# Designing a minibinder against DarP

The target is the dual-action ribosomal maturation protein DarP from Betaproteobacteria: MEDDDFISKTRRKKQSHDIQSLGVALTKLSAEQLARFNLPETLLDALIEAKRFTKHEAVRRHAQYIGRIMRDMDVEPIAAQLAALNAPTNRDTALFHLAERWRTDLMADPSTIPAFALEFPGVDERRLSDLIEAAKKERAAEKPPKHFRELFHVINDAVRKGQA

The starting design is a 73-residue helical minibinder: MSDVERFFDEDETTPVNRELRSDFLAWNPGNSTLESLLRMARDMIEDADPDDPAAIAVLRRIRNRLEAAIAAQ

This is the structural model for those sequences.
Amino acid sequence: MEDDDFISKTRRKKQSHDIQSLGVALTKLSAEQLARFNLPETLLDALIEAKRFTKHEAVRRHAQYIGRIMRDMDVEPIAAQLAALNAPTNRDTALFHLAERWRTDLMADPSTIPAFALEFPGVDERRLSDLIEAAKKERAAEKPPKHFRELFHVINDAVRKGQA
Amino acid sequence: MSDVERFFDEDETTPVNRELRSDFLAWNPGNSTLESLLRMARDMIEDADPDDPAAIAVLRRIRNRLEAAIAAQ
């Protein structure tokens, strides 16, 4: 009994925080984006009104009001639509960080070039090798990182083509 | 890391801001001085493609913030 009651109370508190977080995320969307969510008019009006508030206390109080509206409705369709809207952004971030990690690894150990080319076919291995060498010379000479920045673009393009 | 990052806008989502932030972090591992970071920013502005005003704008903001930080020392 106590374990069931404790789990239920903890789950209810967590669900309330999830709804609040969803409401906050919705307030960050543009009015144009919100129009595509097919929201009840009461909720849509509250979300658009949220954009008027800039002071922390007003923002917090209005977020609580939005949370109250959302607790009286089925929020799962809204959560699904928000997740779908954000999916390309999360993938874009993951691809950017993958490219960052490869630039670091290739600079540290150019013998990994064949492994990169195997994973991302179509990359120009000779250009990659030349850019790595040029970037190392730039760093040793304390010159601006021109080739180091170009190296990122070559890696990033290859990584993103692998996703296309 | 945190020393370089504080000169970039974290909520700026443009590709150029994200790429330049990454360039500065990766090129200047820890122990970089504010003066060496400022030199990098100035050199990159001088070398920048004049047809890329977005990159120049970000670099000028970073330079200005670095100059202010050095002046506050």
């Amino acid at each position: 009994m106590e374990d069931d009651d404790f789990i239920s109370k903890t789950r209810r508190k967590k669900q309330s925080h999830d709804i609040q977080s969803l409401g906050v995320a919705l307030t960050k969307l543009s009015a144009e984006q919100l129009a595509r969510f097919n929201l009840p008019e009461t909720l849509l009006d509250a979300l658009i009104e949220a954009k008027r508030f800039t002071k922390h206390e007003a923002v917090r109080r209005h977020a609580q009001y939005i949370g109250r509206i959302m607790r009286d409705m089925d929020v799962e369709p809204i959560a699904a639509q928000l997740a779908a809207l954000n999916a390309p952004t999360n993938r874009d971030t993951a691809l950017f960080h993958l490219a960052e990690r490869w630039r670091t690894d290739l600079m540290a150990d150019p013998s990994t070039i064949p492994a990169f080319a195997l994973e991302f076919p179509g990359v120009d291995e000779r250009r990659l090798s030349d850019l790595i060498e040029a970037a190392k010379k730039e760093r040793a000479a304390e010159k601006p990182p021109k080739h180091f920045r170009e190296l990122f673009h070559v890696i990033n393009d290859a990584v993103r083509k692998g996703q296309a | 890391m945190s020393d370089v990052e504080r000169f970039f806008d974290e909520d700026e989502t443009t590709p150029v801001n994200r790429e330049l932030r990454s360039d500065f972090l990766a090129w200047n591992p820890g122990n970089s001085t504010l003066e060496s970071l400022l030199r990098m920013a100035r050199d990159m502005i001088e070398d920048a493609d004049p047809d890329d005003p977005a990159a120049i704008a970000v670099l000028r903001r970073i330079r200005n913030r670095l100059e202010a930080a050095i002046a506050a020392q």

The site combines aromatic surfaces (F96, F148, F152), charged side chains (D92, E100, R103, R139, R149) and a loop running from E142 to P145. Binder helix 1 lies across the target's helices, while helix 2 meets the loop. Every residue named here with a number above 73 belongs to the target, and the others belong to the binder.

All structures and effects on binding are computed, not measured. Each variant is compared with the reference, the best design up to that point, and its mutations carry forward only if it becomes the new reference.

## Helix 1 and the contacts with the target loop

R18->D + E19->I + L20->G + R39->Y is a far poorer predicted binder. In the reference, R18 forms a salt bridge with D92, E19 hydrogen-bonds to H153, and R39 pairs with E142. The variant cannot be placed reliably, so its contacts are unknown. An aspartate near D92 could be repelled, and glycine may loosen helix 1.

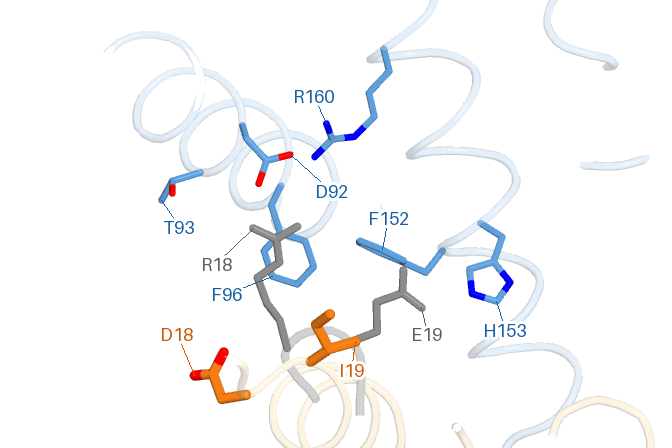
R18->D + E19->I is overlaid on the reference pose near target D92, F96, F152 and H153, with old side chains gray, new ones orange and target residues blue. Dashes in these pictures mark polar contacts in a single prediction; the text counts only contacts that most of the models share.

With A26->G + D43->N + P53->A, predicted affinity rises. N43 still rests on P144 and adds a hydrogen bond to the backbone of E142, plausibly because an amide can donate a hydrogen where a carboxylate cannot. G26 only grazes R139 and F148, which alanine engaged more fully, while S22 gains a backbone hydrogen bond with R103. Position 53 stays off the interface. No single mutation can be credited, and all three enter the reference.

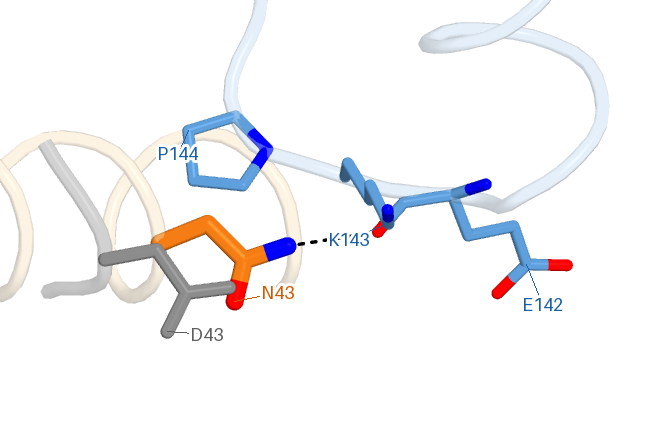
D43->N is shown beside target E142, K143 and P144.

Predicted affinity falls sharply for L20->V + R39->Y. Tyrosine trades the salt bridge with E142 for a hydrogen bond to its backbone, and N43 loses its own bond there. V20 gives up a marginal contact with R149. This acidic spot on the loop seems to prefer a positive partner.

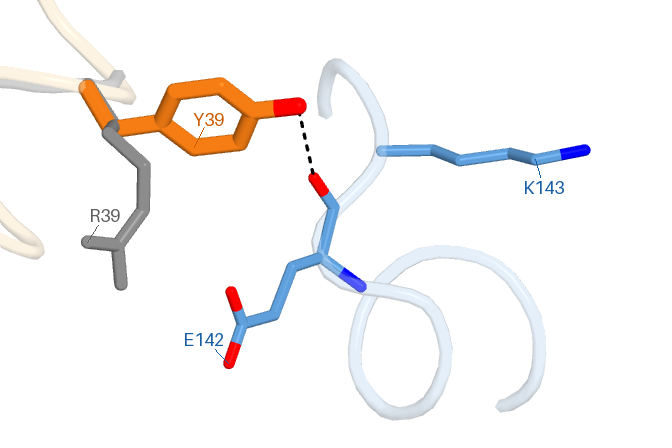
R39->Y appears near target E142 and K143, with the old binder superimposed on the new pose.

## The helical face around F96, R103 and R149

E19->R + S22->A is expected to be a much weaker binder. Alanine still lies against F96 and E100, but lacks the hydroxyl through which serine hydrogen-bonds to E100 and R103. R19 only brushes F96 and F152, whereas glutamate packed against F152. Either loss could contribute.

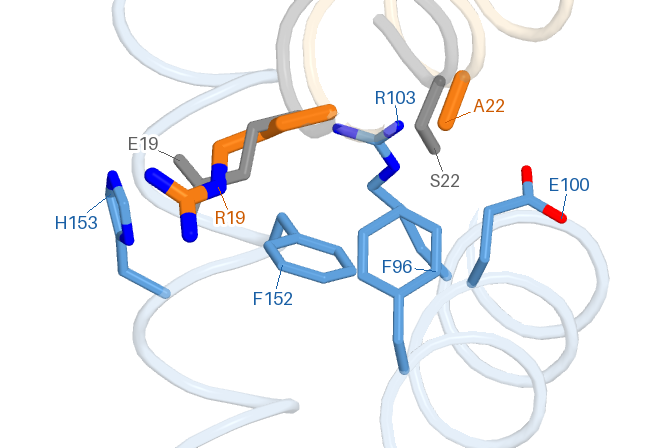
S22->A + E19->R is shown with target F96, E100, R103 and F152.

L20->Y + G26->I is predicted to bind more weakly. Both side chains gain packing, Y20 against R149 and I26 against T104 and F148, but the binder shifts and S22 loses its backbone hydrogen bond with R103. The added bulk may displace helix 1 from a better seat.

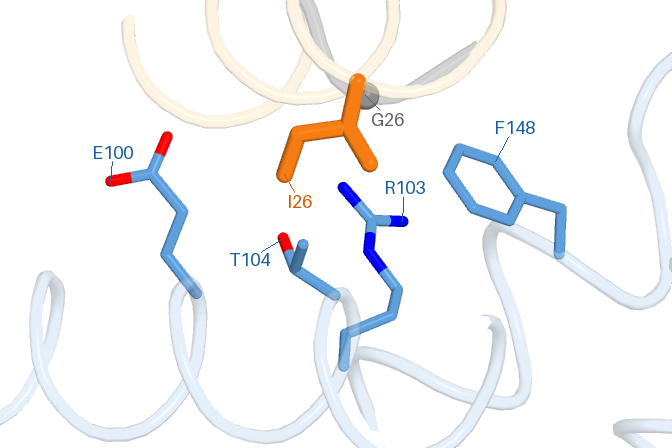
G26->I sits among target E100, R103, T104 and F148, with the old binder aligned to the new pose.

For E19->Y + D23->K + D47->M, predicted affinity decreases greatly. The reference has E19 against F152, D47 against P144, and D23 in salt bridges with R103 and R149. No dependable pose emerges for the variant, but lysine between those arginines would probably turn attraction into repulsion.

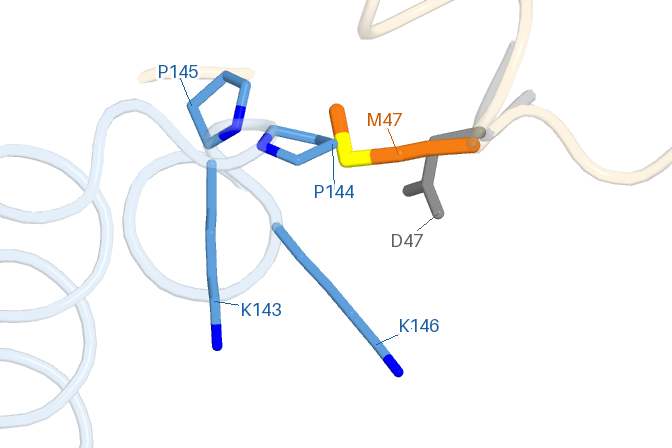
D47->M is overlaid on the reference pose beside target K143, P144, P145 and K146.

E19->R + L20->E + D23->S is a much poorer predicted binder, and its position on DarP is uncertain. Serine cannot supply the charge that D23 offers R103 and R149, and R19 adds positive charge near this basic patch. A new acid at the peripheral position 20 apparently does not compensate.

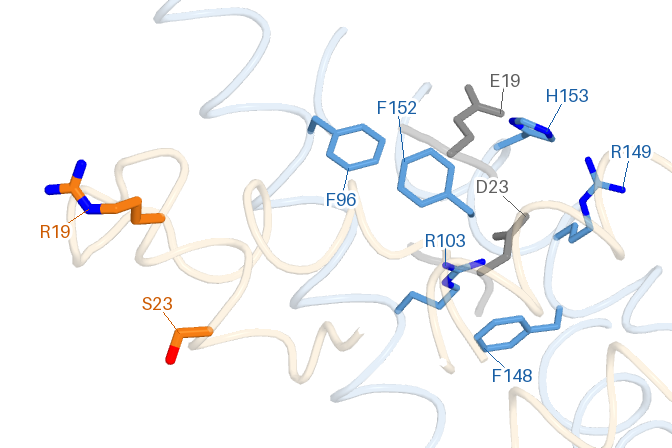
D23->S + E19->R is placed on the reference pose near target R103, R149 and F152.

## The D92 edge and the pocket beside F148

Predicted affinity falls steeply with R18->V + R39->N + D47->F. V18 keeps contact with F96 and F47 with P144, but the salt bridges to D92 and E142 disappear. Short, neutral N39 scarcely reaches E142, which again suggests a role for arginine there without isolating it.

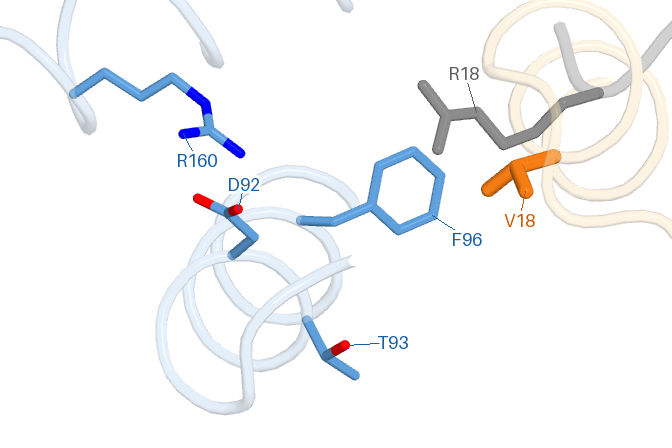
R18->V is shown with target D92, T93, F96 and R160.

R18->E + E19->I + W27->R + D47->Y is predicted to bind far more weakly, with no trustworthy placement. In the reference, W27 fills a pocket lined by E138, R139, P145 and F148. Arginine would remove the aromatic ring and bring positive charge close to R139, while E18 would face the like-charged D92.

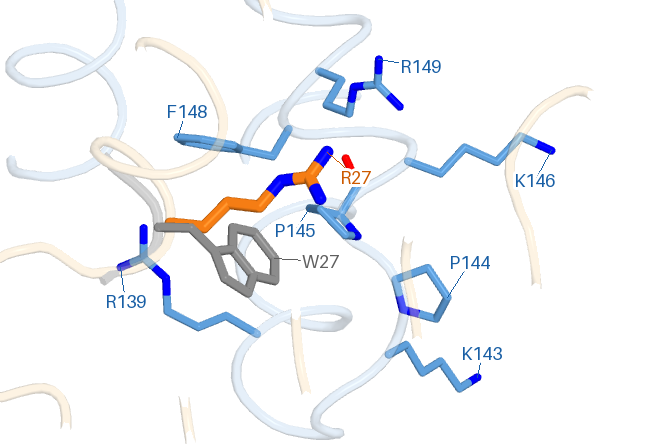
W27->R is overlaid on the reference pose among target R139, P145 and F148.

With R18->M + G26->A + M40->R, predicted affinity decreases sharply. Before mutation, R18 pairs with D92, G26 skims R139 and F148, and M40 lightly touches P145. The variant has no settled pose, so contacts cannot identify the cause. Since the starting design accommodates alanine at 26, a new charge beside nonpolar P145 is one reasonable suspect.

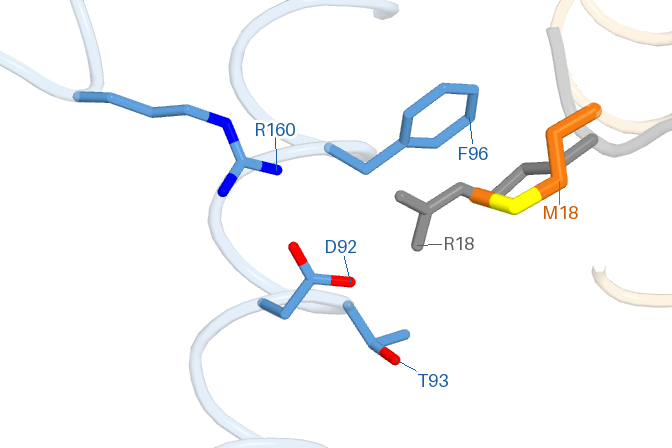
R18->M is placed on the reference pose near target D92, F96 and R160.

R18->K + E19->L is expected to be a far weaker binder. Lysine keeps the charge and the F96 contact, but not the bridge to D92. Leucine lies against F96 and F152, and the binder moves, bringing W27 onto A135. The extra nonpolar contact may come at the cost of a less favorable overall fit.

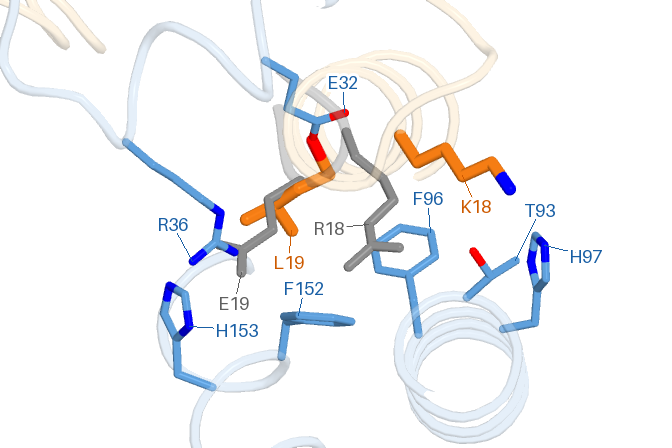
R18->K + E19->L appears near target F96, H97, F152 and H153, with the old binder superimposed on the new pose.

W27->F + A55->L is a better predicted binder. Phenylalanine retains the contacts with E138, R139, P145 and F148 and adds a backbone hydrogen bond with R139. N28 also settles against R139, although S22 loses its packing with F96. The smaller ring may let the end of helix 1 sit closer, but L55, which just reaches R149, could also contribute. Both mutations join the reference.

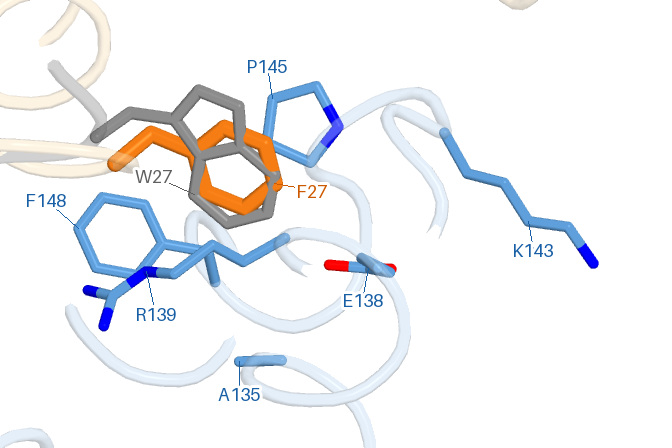
W27->F is shown among target A135, E138, R139, P145 and F148.

Predicted affinity falls greatly for R18->K + D23->F + G26->S + F27->Y, and the modelled complex is unreliable. Phenylalanine at 23 removes the acid that pairs with R103 and R149, a likely cost. The new hydroxyls at 26 and 27 might also crowd the approach to R139 and F148.

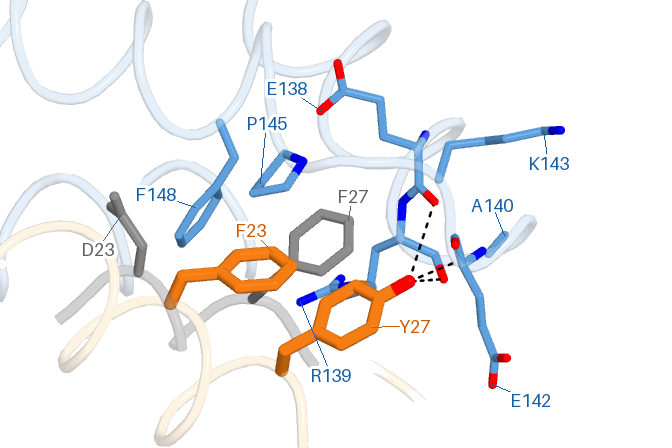
F27->Y + D23->F is shown with target E138, R139, P145 and F148.

## Helix 1 along F96, E100 and R149

E12->D + R18->M + L25->R + S32->P is predicted to bind more tightly. L25 had no lasting target contact, whereas R25 forms a salt bridge with E100. M18 stays against F96, giving up the D92 bridge but also removing a positive charge near R160. D12 and P32 lie in loops off the interface. Elsewhere, S22 regains F96, G26 forms a backbone hydrogen bond with R139, and P29 replaces N28 against that arginine. Better charge matching is a plausible explanation, and all four mutations pass into the reference together.

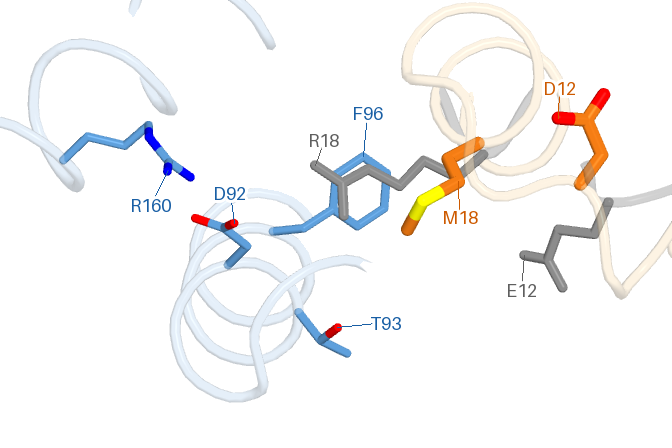
R18->M + E12->D is shown with target D92, T93, F96 and R160.

E19->W + L20->H + S22->G is a far poorer predicted binder and lacks a well-defined pose. Glycine removes the hydroxyl that bonds to E100 and R103 and may destabilize the middle of the helix. Tryptophan may also be too large for the place E19 occupies against F152.

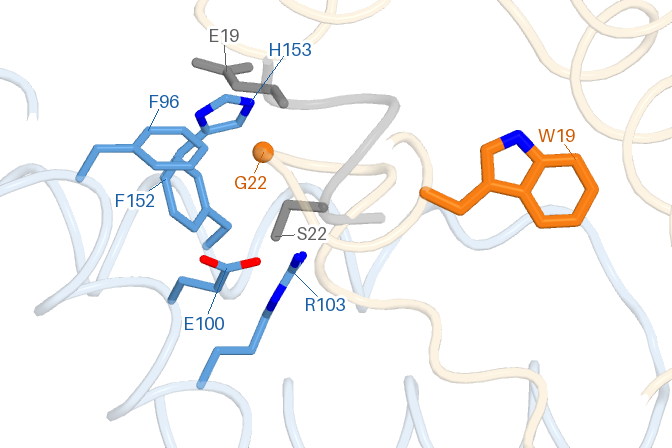
S22->G + E19->W is overlaid on the reference pose near target F96, E100, R103 and F152.

With M18->Y + L55->D, predicted affinity decreases steeply. The local contacts look attractive: Y18 keeps F96 and hydrogen-bonds to H97, while D55 turns a glancing contact with R149 into a salt bridge. However, the binder shifts, and G26 and F27 lose their backbone hydrogen bonds with R139. The new contacts may draw it away from a better arrangement.

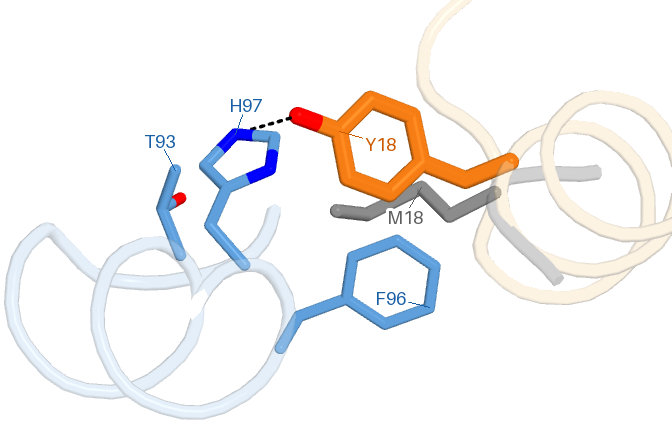
M18->Y appears beside target T93, F96 and H97, with the old binder aligned to the new pose.

M18->Y + D23->E + R25->H is predicted to bind much more weakly. Y18 still meets F96, but E23 pairs only with R149, leaving R103, and H25 loses the link to E100. Packing of E19 against F152 and of M44 against R149 also goes. Side-chain length, as well as charge, may therefore matter at position 23.

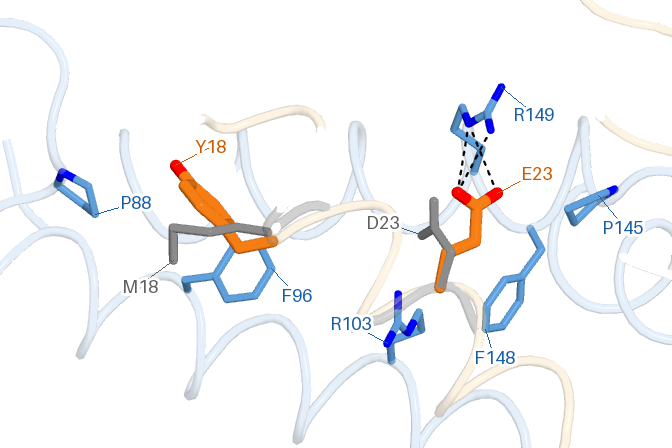
D23->E + M18->Y appears near target F96, R103 and R149, with the old binder superimposed on the new pose.

For M18->S + D23->A, predicted affinity falls sharply. S18 still touches F96, and A23 rests on F148 and R149 but cannot form the aspartate's salt bridges. E19 now pairs with R149, while R39 and N43 lose their bonds to E142. Changes on helix 1 thus appear to disturb helix 2 as well.

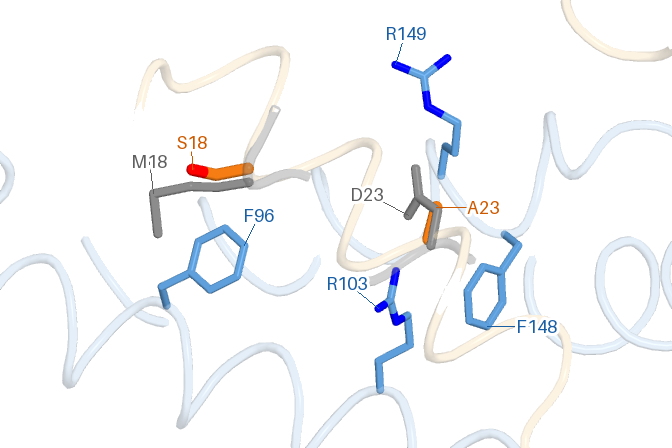
D23->A + M18->S is shown with target F96, R103, F148 and R149.

## The whole interface

The best design carries E12->D + R18->M + L25->R + A26->G + W27->F + S32->P + D43->N + P53->A + A55->L. It is a far better predicted binder than the starting design, and its interface is modelled with confidence.

Its sequence is: MSDVERFFDEDDTTPVNMELRSDFRGFNPGNPTLESLLRMARNMIEDADPDDAALIAVLRRIRNRLEAAIAAQ

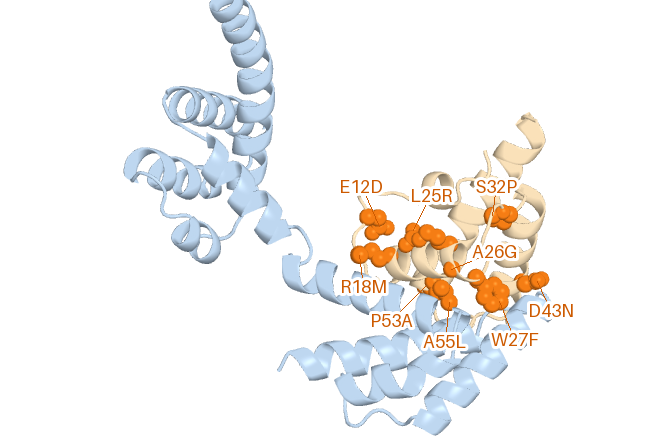
The final complex shows the target in pale blue and the binder in pale orange, with side chains that differ from the start as orange spheres.

On binder helix 1, the predictions favor a polar center: aspartate at 23 between R103 and R149, serine at 22 bonding to E100 and R103, and arginine at 25 reaching E100. Packing flanks this center, with methionine at 18 on F96, glutamate at 19 on F152, and phenylalanine at 27 in the pocket beside F148. Glycine at 26 suits a close backbone approach to R139.

On helix 2, they favor arginine at 39 for the charge of E142, an amide at 43 for its backbone, and methionines at 40 and 44 against P145. Because mutations come in groups, each preference is an inference. The predictions argue against replacing D23, even with glutamate, removing the S22 hydroxyl or the R39 charge, and adding bulk at 18 or 26 that may gain a local contact while shifting the whole binder.